Biochemist: The target is 50S ribosomal protein L18 from Caesalpinioideae: MGEKRYLLRLFISAKHITANVMDESSCRIVATASTVEHAIKDAFDAKASASAIGEVLAMRLKSEGLGSGVHIDATREIQNKELHSCPKAWAILNAMRNRGFRIVLPHHNSNSYSS

The starting antibody Fv, numbered sequentially along each chain: VH: QVQLVQSGAEVKKPGSSVKVSCKASGYTFTDHFIHWVRQAPGQGLEWIGWIDTGDGETEYNEKFKGKATITADESTNTAYMELSSLRSEDTAVYYCARQGDKFILDYWGQGTLVTVSS VL: DIQMTQSPSTLSASVGDRVTITCRSSQSISDSNVGIYVEWYQQKPGKAPKLLIYKASKLQSGVPARFSGSGSGTEFTLTISSLQPDDFATYYCFQYSIFGMTFGQGTKVEVK

A model of the two together, with the target as the first chain:
């Protein structure tokens, strides 16, 4: 069985949050969640929109057959977009982790070549 | 230049509520999150939560869910934190802090002492 | 729920001493590939905290070069290479990660 890699992509703007997971080998998007969707918008609570996106994305991944213990790689997205400074990004990731996904994150590296 | 000015000290009875204000100046209010942090007398710092001042979204430390409510008013450049059902252990200095571009709390208010006593 | 444990809780030191403060995460590295981001804050009595170090090792503008930070994974350190009178204060680490945001309990650096 070939090793499948699932990549997280995060698009966080002043007006909207969109997150998706892509199968790296096929370049296909497996699941998406966005605050532009009426169902999410209607359930939208300003206090929890980022968390809601993470929860919806996790539920959609599960309906696609990806469950507990599956790794979702956020490393490149966090590094390339400097999302470590974005609290909404952490809320999305935390919601997915709480739903059983293993989120792969960049190692924080301080003067440590060996890491 | 960047300045966060908090409302004055409060003395409250158990069971009441208090609303602490944090007025920002010297920058575009909606460009930076505001965090709230408490410090009980002689104790360390505890993170309470943040607000996106641009859209009102919040996130809370689980310990403070149901206790604290964070809001913001763009028209006055002011963030607020309301504490409900006050108890003596809620006695603390409460700080607001601005989140800078690199996820740092780069500017802090002077703190607001809330004292809860009968 | 992640805890950040600082050691020591209190440190007695003299001007000129090298001071090292450690902040350790309760989250095991073997449990997950966790990226923990750490900042260090200084607080003097009656004052709000002041940022010293961000991203574990980057010095904030205006902070003296005698302050440095290092660490990765679950253990982080703040070092003052030669303690000055202005450095007697309480120091806090602050972490943010997928597990939320947490201050350490603090380390008080006081006059010997």
């Amino acid at each position: 069985m070939g090793e499948k890699r699932y990549l997280l992509r995060l698009f966080i703007s002043a007006k909207h949050i969109t997150a998706n997971v892509m199968d790296e080998s096929s370049c296909r998007i497996v699941a998406t969640a966005s605050t532009v969707e009426h169902a999410i918008k209607d359930a939208f609570d300003a206090k929890a929109s980022a968390s809601a996106i993470g929860e919806v994305l996790a539920m959609r991944l599960k309906s696609e057959g990806l469950g507990s213990g599956v790794h979702i790689d956020a490393t490149r997205e966090i590094q390339n977009k400097e999302l470590h400074s974005c609290p909404k990004a952490w809320a999305i990731l935390n919601a997915m982790r709480n739903r059983g996904f293993r989120i792969v994150l960049p190692h924080h590296n301080s003067n440590s070549y060996s890491s | 230049q960047v300045q966060l000015v908090q409302s004055g000290a409060e003395v409250k009875k158990p069971g009441s509520s208090v609303k602490v204000s944090c007025k920002a100046s010297g920058y575009t209010f909606t460009d930076h999150f505001i965090h709230w942090v408490r410090q009980a007398p002689g104790q360390g710092l505890e993170w309470i939560g943040w607000i996106d001042t641009g859209d009102g979204e919040t996130e809370y430390n689980e310990k403070f869910k149901g206790k604290a409510t964070i809001t913001a008013d763009e028209s006055t450049n002011t963030a607020y934190m309301e504490l409900s059902s006050l108890r003596s252990e809620d006695t603390a200095v409460y700080y607001c802090a601005r989140q800078g571009d690199k996820f740092i709390l780069d500017y802090w208010g002077q703190g607001t002492l809330v004292t809860v006593s009968s | 729920d992640i805890q950040m444990t600082q050691s020591p809780s209190t440190l007695s030191a003299s001007v000129g001493d090298r001071v090292t403060i450690t902040c350790r995460s309760s989250q095991s590295i073997s449990d997950s590939n966790v990226g923990i981001y750490v900042e260090w804050y200084q607080q003097k009595p009656g004052k709000a905290p002041k940022l010293l170090i961000y991203k574990a090792s980057k010095l904030q503008s205006g902070v003296p070069a005698r302050f440095s930070g290092s660490g990765s994974g679950t253990e982080f350190t703040l070092t003052i290479s030669s303690l000055q009178p202005d450095d007697f204060a309480t120091y806090y680490c602050f972490q943010y990660s997928i597990f939320g945001m947490t201050f350490g309990q603090g380390t008080k650096v006081e006059v010997k």

Structural biologist: Every structure and binding outcome here comes from computation, not experiment.

Biochemist: The first trial changes VH Asp101 to Gly, VL Asn33 to Lys and VL Ser97 to Thr. Asn33 hydrogen-bonds to target His107; the others graze target Ser85 and Trp90, respectively. What is the impact?

Structural biologist: Strongly negative, most likely. No reliable pose emerges, so the cause is unclear.

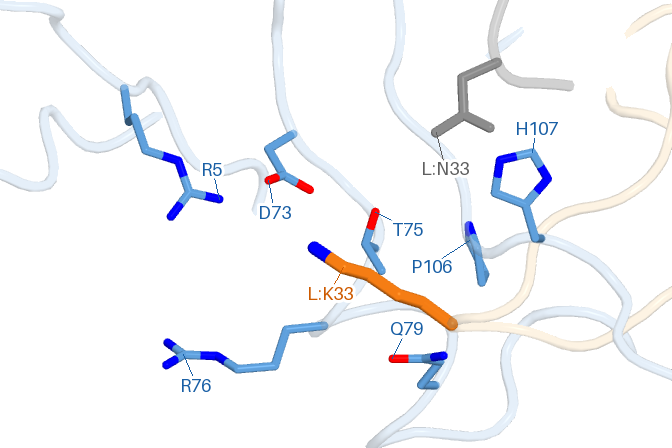
VL Asn33 to Lys overlaid on the earlier pose near target His107, with the old side chain gray, the new orange and target residues blue. These views use one predicted model apiece and draw its polar contacts as dashes; the text follows the consensus of the predictions, so the two can differ.

Biochemist: Assume VH Phe33 to Trp, VH Glu57 to Ile and VL Ser32 to Gln. Phe33 contacts target Pro87 and Lys88, Glu57 bonds to target Ser49, Ala50 and Lys88, and Ser32 lacks steady contact. Does predicted binding drop?

Structural biologist: Yes, steeply, with no credible pose. Isoleucine cannot reproduce glutamate's salt bridge, which may contribute.

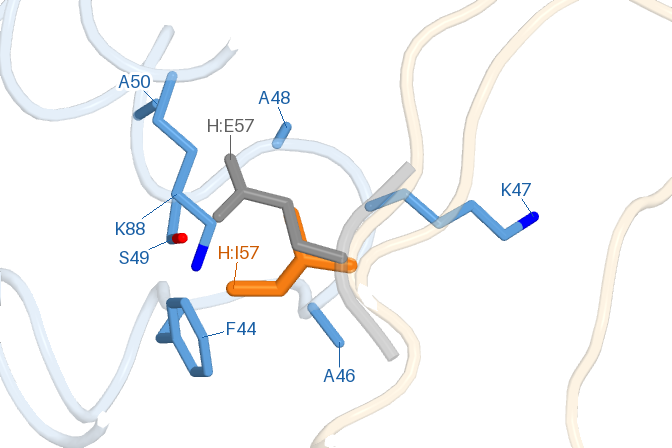
VH Glu57 to Ile overlaid near target Ser49, Ala50 and Lys88.

Biochemist: Do VH Asp52 to Arg, VH Glu57 to Gln and VL Tyr96 to Thr enhance affinity? Both acids pair with target Lys88; Tyr96 meets target His84.

Structural biologist: No, predicted affinity is greatly diminished and the pose uncertain. Removing two acids and adding a positive charge beside Lys88 plausibly hurts.

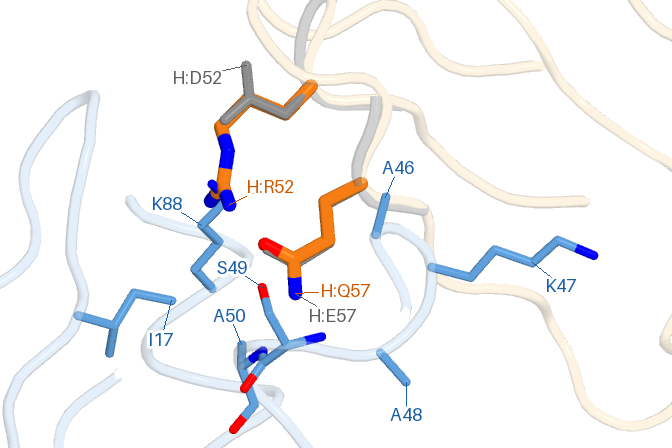
VH Glu57 to Gln and Asp52 to Arg overlaid near target Lys88.

Biochemist: How about VH Glu57 to Asp, shortening that Lys88 partner, with VL Ile29 to Asn, which replaces a residue without steady contact?

Structural biologist: Positive, most likely; this becomes the incumbent. Asp57 loses the salt bridge but still touches target Ser49 and Lys88 and bonds to Ala50's backbone. VH Gly56 gains a backbone hydrogen bond to target Lys47, while Asn29 stays free. The shorter acid may fit better, but neither change is isolated.

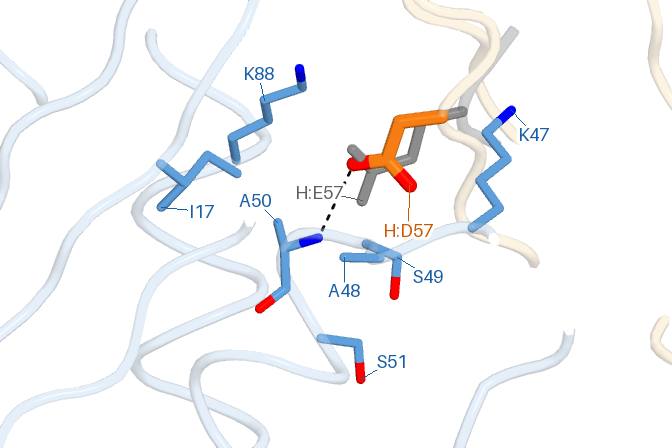
VH Glu57 to Asp beside target Ser49, Ala50 and Lys88.

Biochemist: Suppose VH Asp57 to Met, VL Val34 to Ile and VL Ile98 to Pro. Asp57 holds that Ala50 bond, Val34 skims target Leu105 through His108, and Ile98 lies against target Trp90, Leu93, Asn94, Arg97, Ile103 and Leu105. Does binding fall?

Structural biologist: Yes, it's predicted to fall. Ile34 rests against Leu105, but Met57 loses the hydrogen bond, and Pro98 no longer reaches Asn94, Arg97 or Ile103. Proline probably underfills this largely hydrophobic patch.

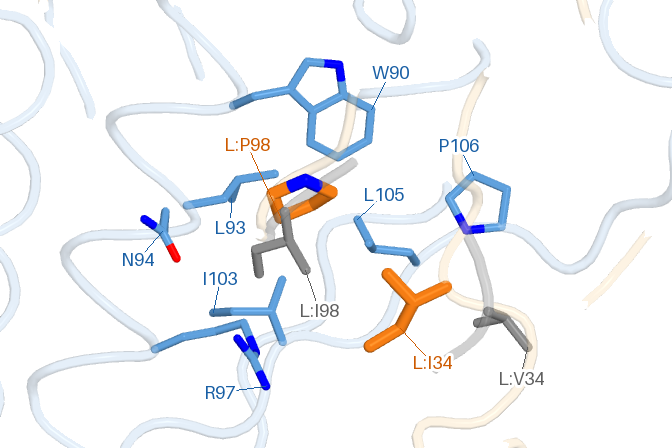
VL Ile98 to Pro and Val34 to Ile near target Trp90, Leu93 and Leu105.

Biochemist: Do VH Trp50 to Ile and VL Phe99 to Tyr beat the incumbent? These rings touch target Pro87 and Arg97, respectively.

Structural biologist: No, predicted affinity is far lower, without a dependable pose. Proline stacks well against aromatic rings, so losing tryptophan may matter.

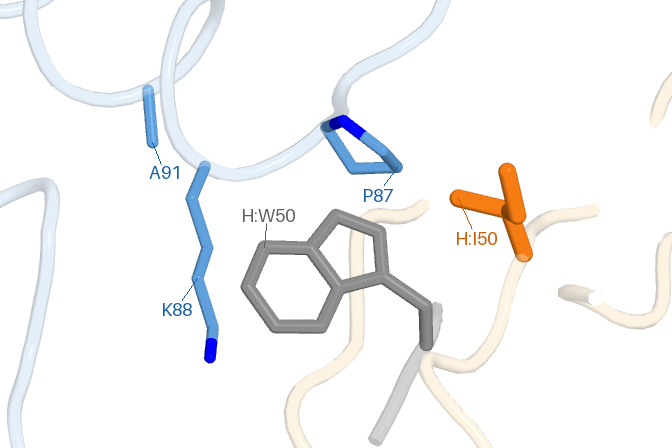
VH Trp50 to Ile beside target Pro87 and Lys88.

Biochemist: What is the effect of VH Phe33 to Pro and VH Glu59 to Lys? Phe33 covers target Pro87 and Lys88; Glu59 brushes target Pro87 and Ala91.

Structural biologist: Very negative, most likely, and the pose is unresolved. Losing the ring or adding positive charge near Lys88 could be responsible.

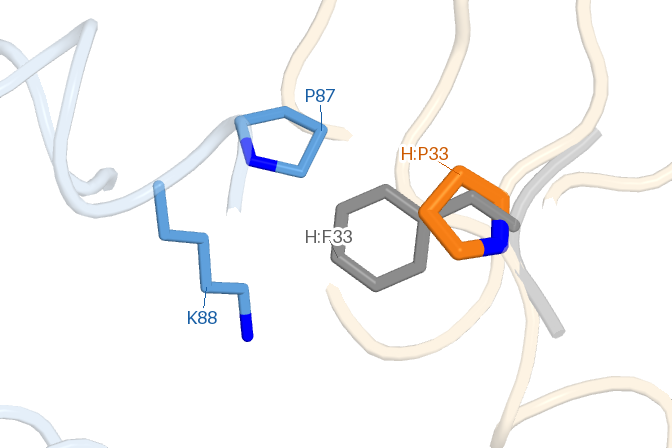
VH Phe33 to Pro beside target Pro87 and Lys88.

Biochemist: Assume VH Asp57 to Glu, VL Lys55 to Tyr and VL Ile98 to Asn. Asp57 bonds to target Ala50, Lys55 contacts target His84, and Ile98 fills the hydrophobic patch. Does binding drop?

Structural biologist: Yes, it's predicted to plunge, with no trustworthy pose. Glu57 docks in the starting design, so suspicion falls more on Tyr55 or polar Asn98.

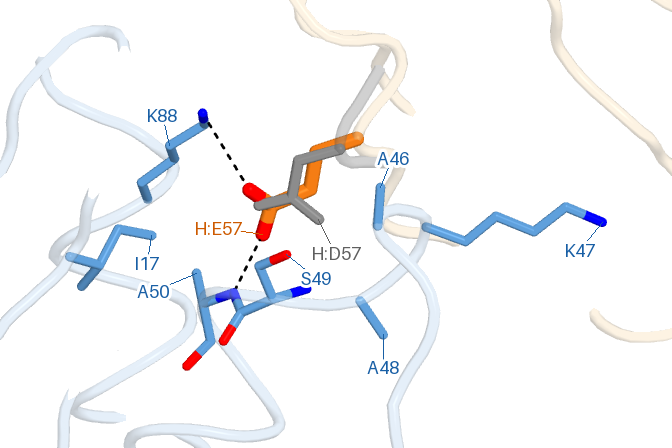
VH Asp57 to Glu near target Ser49, Ala50 and Lys88.

Biochemist: Is affinity enhanced by VH Gln99 to Tyr and VL Tyr37 to Ser? Gln99 bonds to target Ser85's backbone and touches Pro87; Tyr37 leans on target His84 and Trp90.

Structural biologist: No, it's predicted to diminish. Tyr99 preserves its contacts, but Ser37 merely grazes target His108, and VH Asp101 loses its bond to Ser85. The missing aromatic packing is a likely contributor.

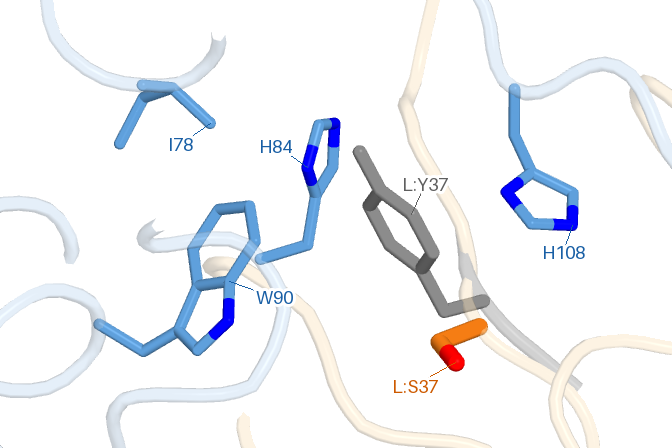
VL Tyr37 to Ser near target His84, Trp90 and His108.

Biochemist: How would you rate VL Ile36 to Lys, Tyr96 to Phe and Ile98 to Leu? Ile36's backbone bonds to target His108, Tyr96 touches target His84, and Ile98 occupies the patch.

Structural biologist: Strongly negative, most likely, with no settled pose. Lysine is the least conservative change, though that proves nothing.

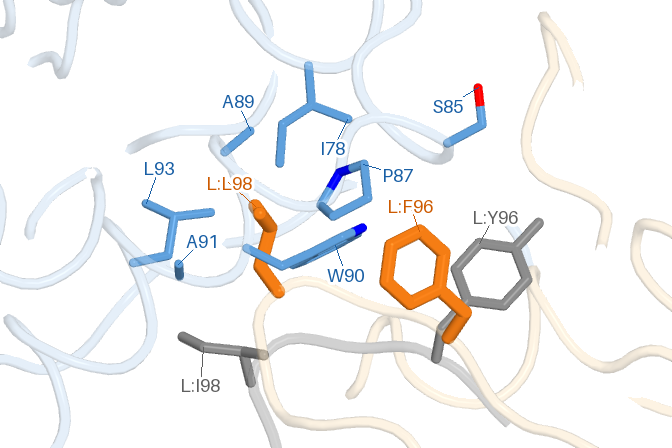
VL Ile98 to Leu and Tyr96 to Phe overlaid near target Trp90 and Leu93.

Biochemist: Suppose VL Ser32 to Lys, Tyr37 to Phe and Phe99 to Trp. Ser32 grazes target Arg97, Phe99 rests against it, and Tyr37 meets target His84 and Trp90. Does binding drop?

Structural biologist: No, it's predicted to stay about level, so the incumbent stands. Phe37 keeps both contacts and adds target Pro106, suggesting the hydroxyl is dispensable. Lys32's backbone bond to target His107 may offset Trp99's looser contact with Arg97.

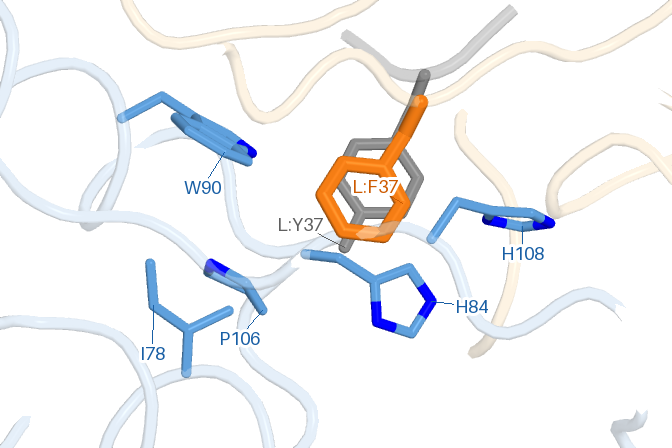
VL Tyr37 to Phe beside target His84, Trp90 and Pro106.

Biochemist: Do VH Gly54 to Ser, VH Gln99 to Asn and VL Ile98 to Leu improve affinity? Gly54 lacks steady contact, Gln99 engages target Ser85 and Pro87, and Ile98 sits in the patch.

Structural biologist: Yes, predicted affinity is greatly enhanced, and all three carry forward. Ser54 bonds to target Ala14's backbone, Asn99 retains its contacts, and Leu98 fills the patch while its backbone bonds to target Asn94. VH Lys102 gains a backbone bond to target His84. These added hydrogen bonds may explain the gain.

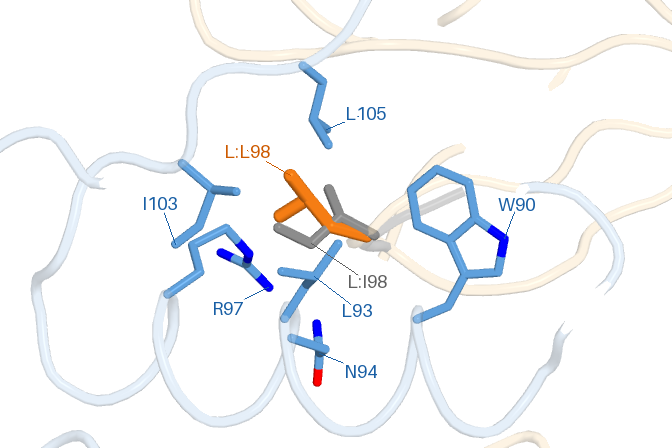
VL Ile98 to Leu among target Trp90, Leu93, Asn94, Ile103 and Leu105.

Biochemist: What is the impact of VL Ile36 to Leu, Ala56 to Leu and Tyr96 to Phe? Ile36 bonds to target His108, Ala56 brushes it, and Tyr96 now contacts target His84 and Trp90.

Structural biologist: Positive, most likely, giving a new incumbent. Phe96 keeps both contacts; neither new leucine steadily touches the target. The benefit may be indirect: VH Lys102 forms a salt bridge with target Glu82, and VL Asn29 bonds to His108, backbone to backbone. With Phe96 and Leu98 tolerated here, Lys36 looks more suspect in the earlier loss.

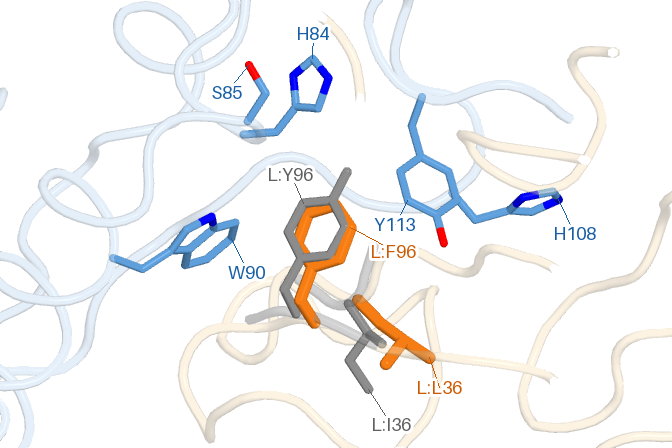
VL Tyr96 to Phe and Ile36 to Leu near target His84, Trp90 and His108.

Biochemist: Assume VL Ser57, Phe96 and Phe99 each change to Leu. Ser57 lacks steady contact, Phe96 touches target His84 and Trp90, and Phe99 meets target Arg97. Does binding drop?

Structural biologist: Yes, a large drop is predicted, and the pose shifts. Leu57 reaches target Asn111 through Tyr113, but Leu96 loses His84, Leu99 loses Arg97, and the Glu82 salt bridge disappears. Flat rings probably suit those partners better.

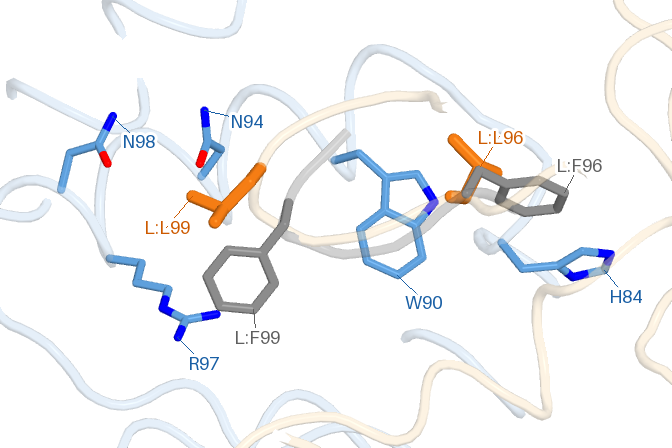
VL Phe96 to Leu and Phe99 to Leu near target His84, Trp90 and Arg97.

Biochemist: Which design is best overall, and what does this target want?

Structural biologist: The incumbent, predicted to bind far better than the start, carries VH Ser54, Asp57 and Asn99 with VL Asn29, Leu36, Leu56, Phe96 and Leu98: VH: QVQLVQSGAEVKKPGSSVKVSCKASGYTFTDHFIHWVRQAPGQGLEWIGWIDTSDGDTEYNEKFKGKATITADESTNTAYMELSSLRSEDTAVYYCARNGDKFILDYWGQGTLVTVSS VL: DIQMTQSPSTLSASVGDRVTITCRSSQSNSDSNVGLYVEWYQQKPGKAPKLLIYKLSKLQSGVPARFSGSGSGTEFTLTISSLQPDDFATYYCFQFSLFGMTFGQGTKVEVK

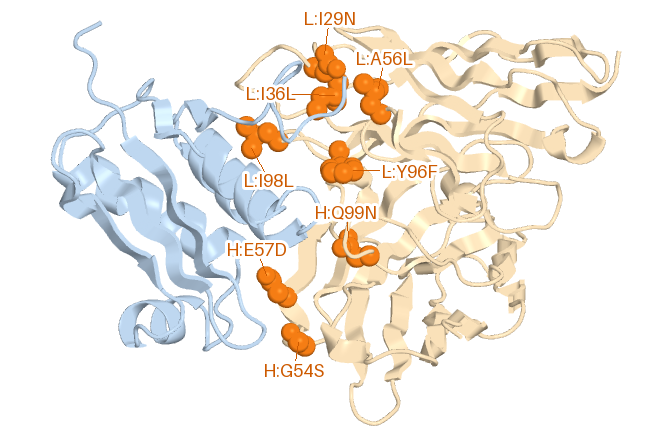
The final complex, with the target pale blue, the binder pale orange and changed side chains as orange spheres.

Structural biologist: The predictions favor aromatic VH Phe33 and Trp50 against target Pro87 and Lys88, with acids at VH 52, 55 and 57 around that lysine. They favor a hydrogen-bonding side chain at VH 99 for target Ser85, and VH Lys102 opposite target Glu82. On VL, they favor rings at 37 and 96 for target His84 and Trp90, phenylalanine at 99 for target Arg97, and a branched hydrophobe at 98 in the Leu93, Ile103 and Leu105 patch. Since changes come in groups, the warnings are inferences: avoid positive charge near Lys88, loss of those rings, and proline or polar residues at VL 98.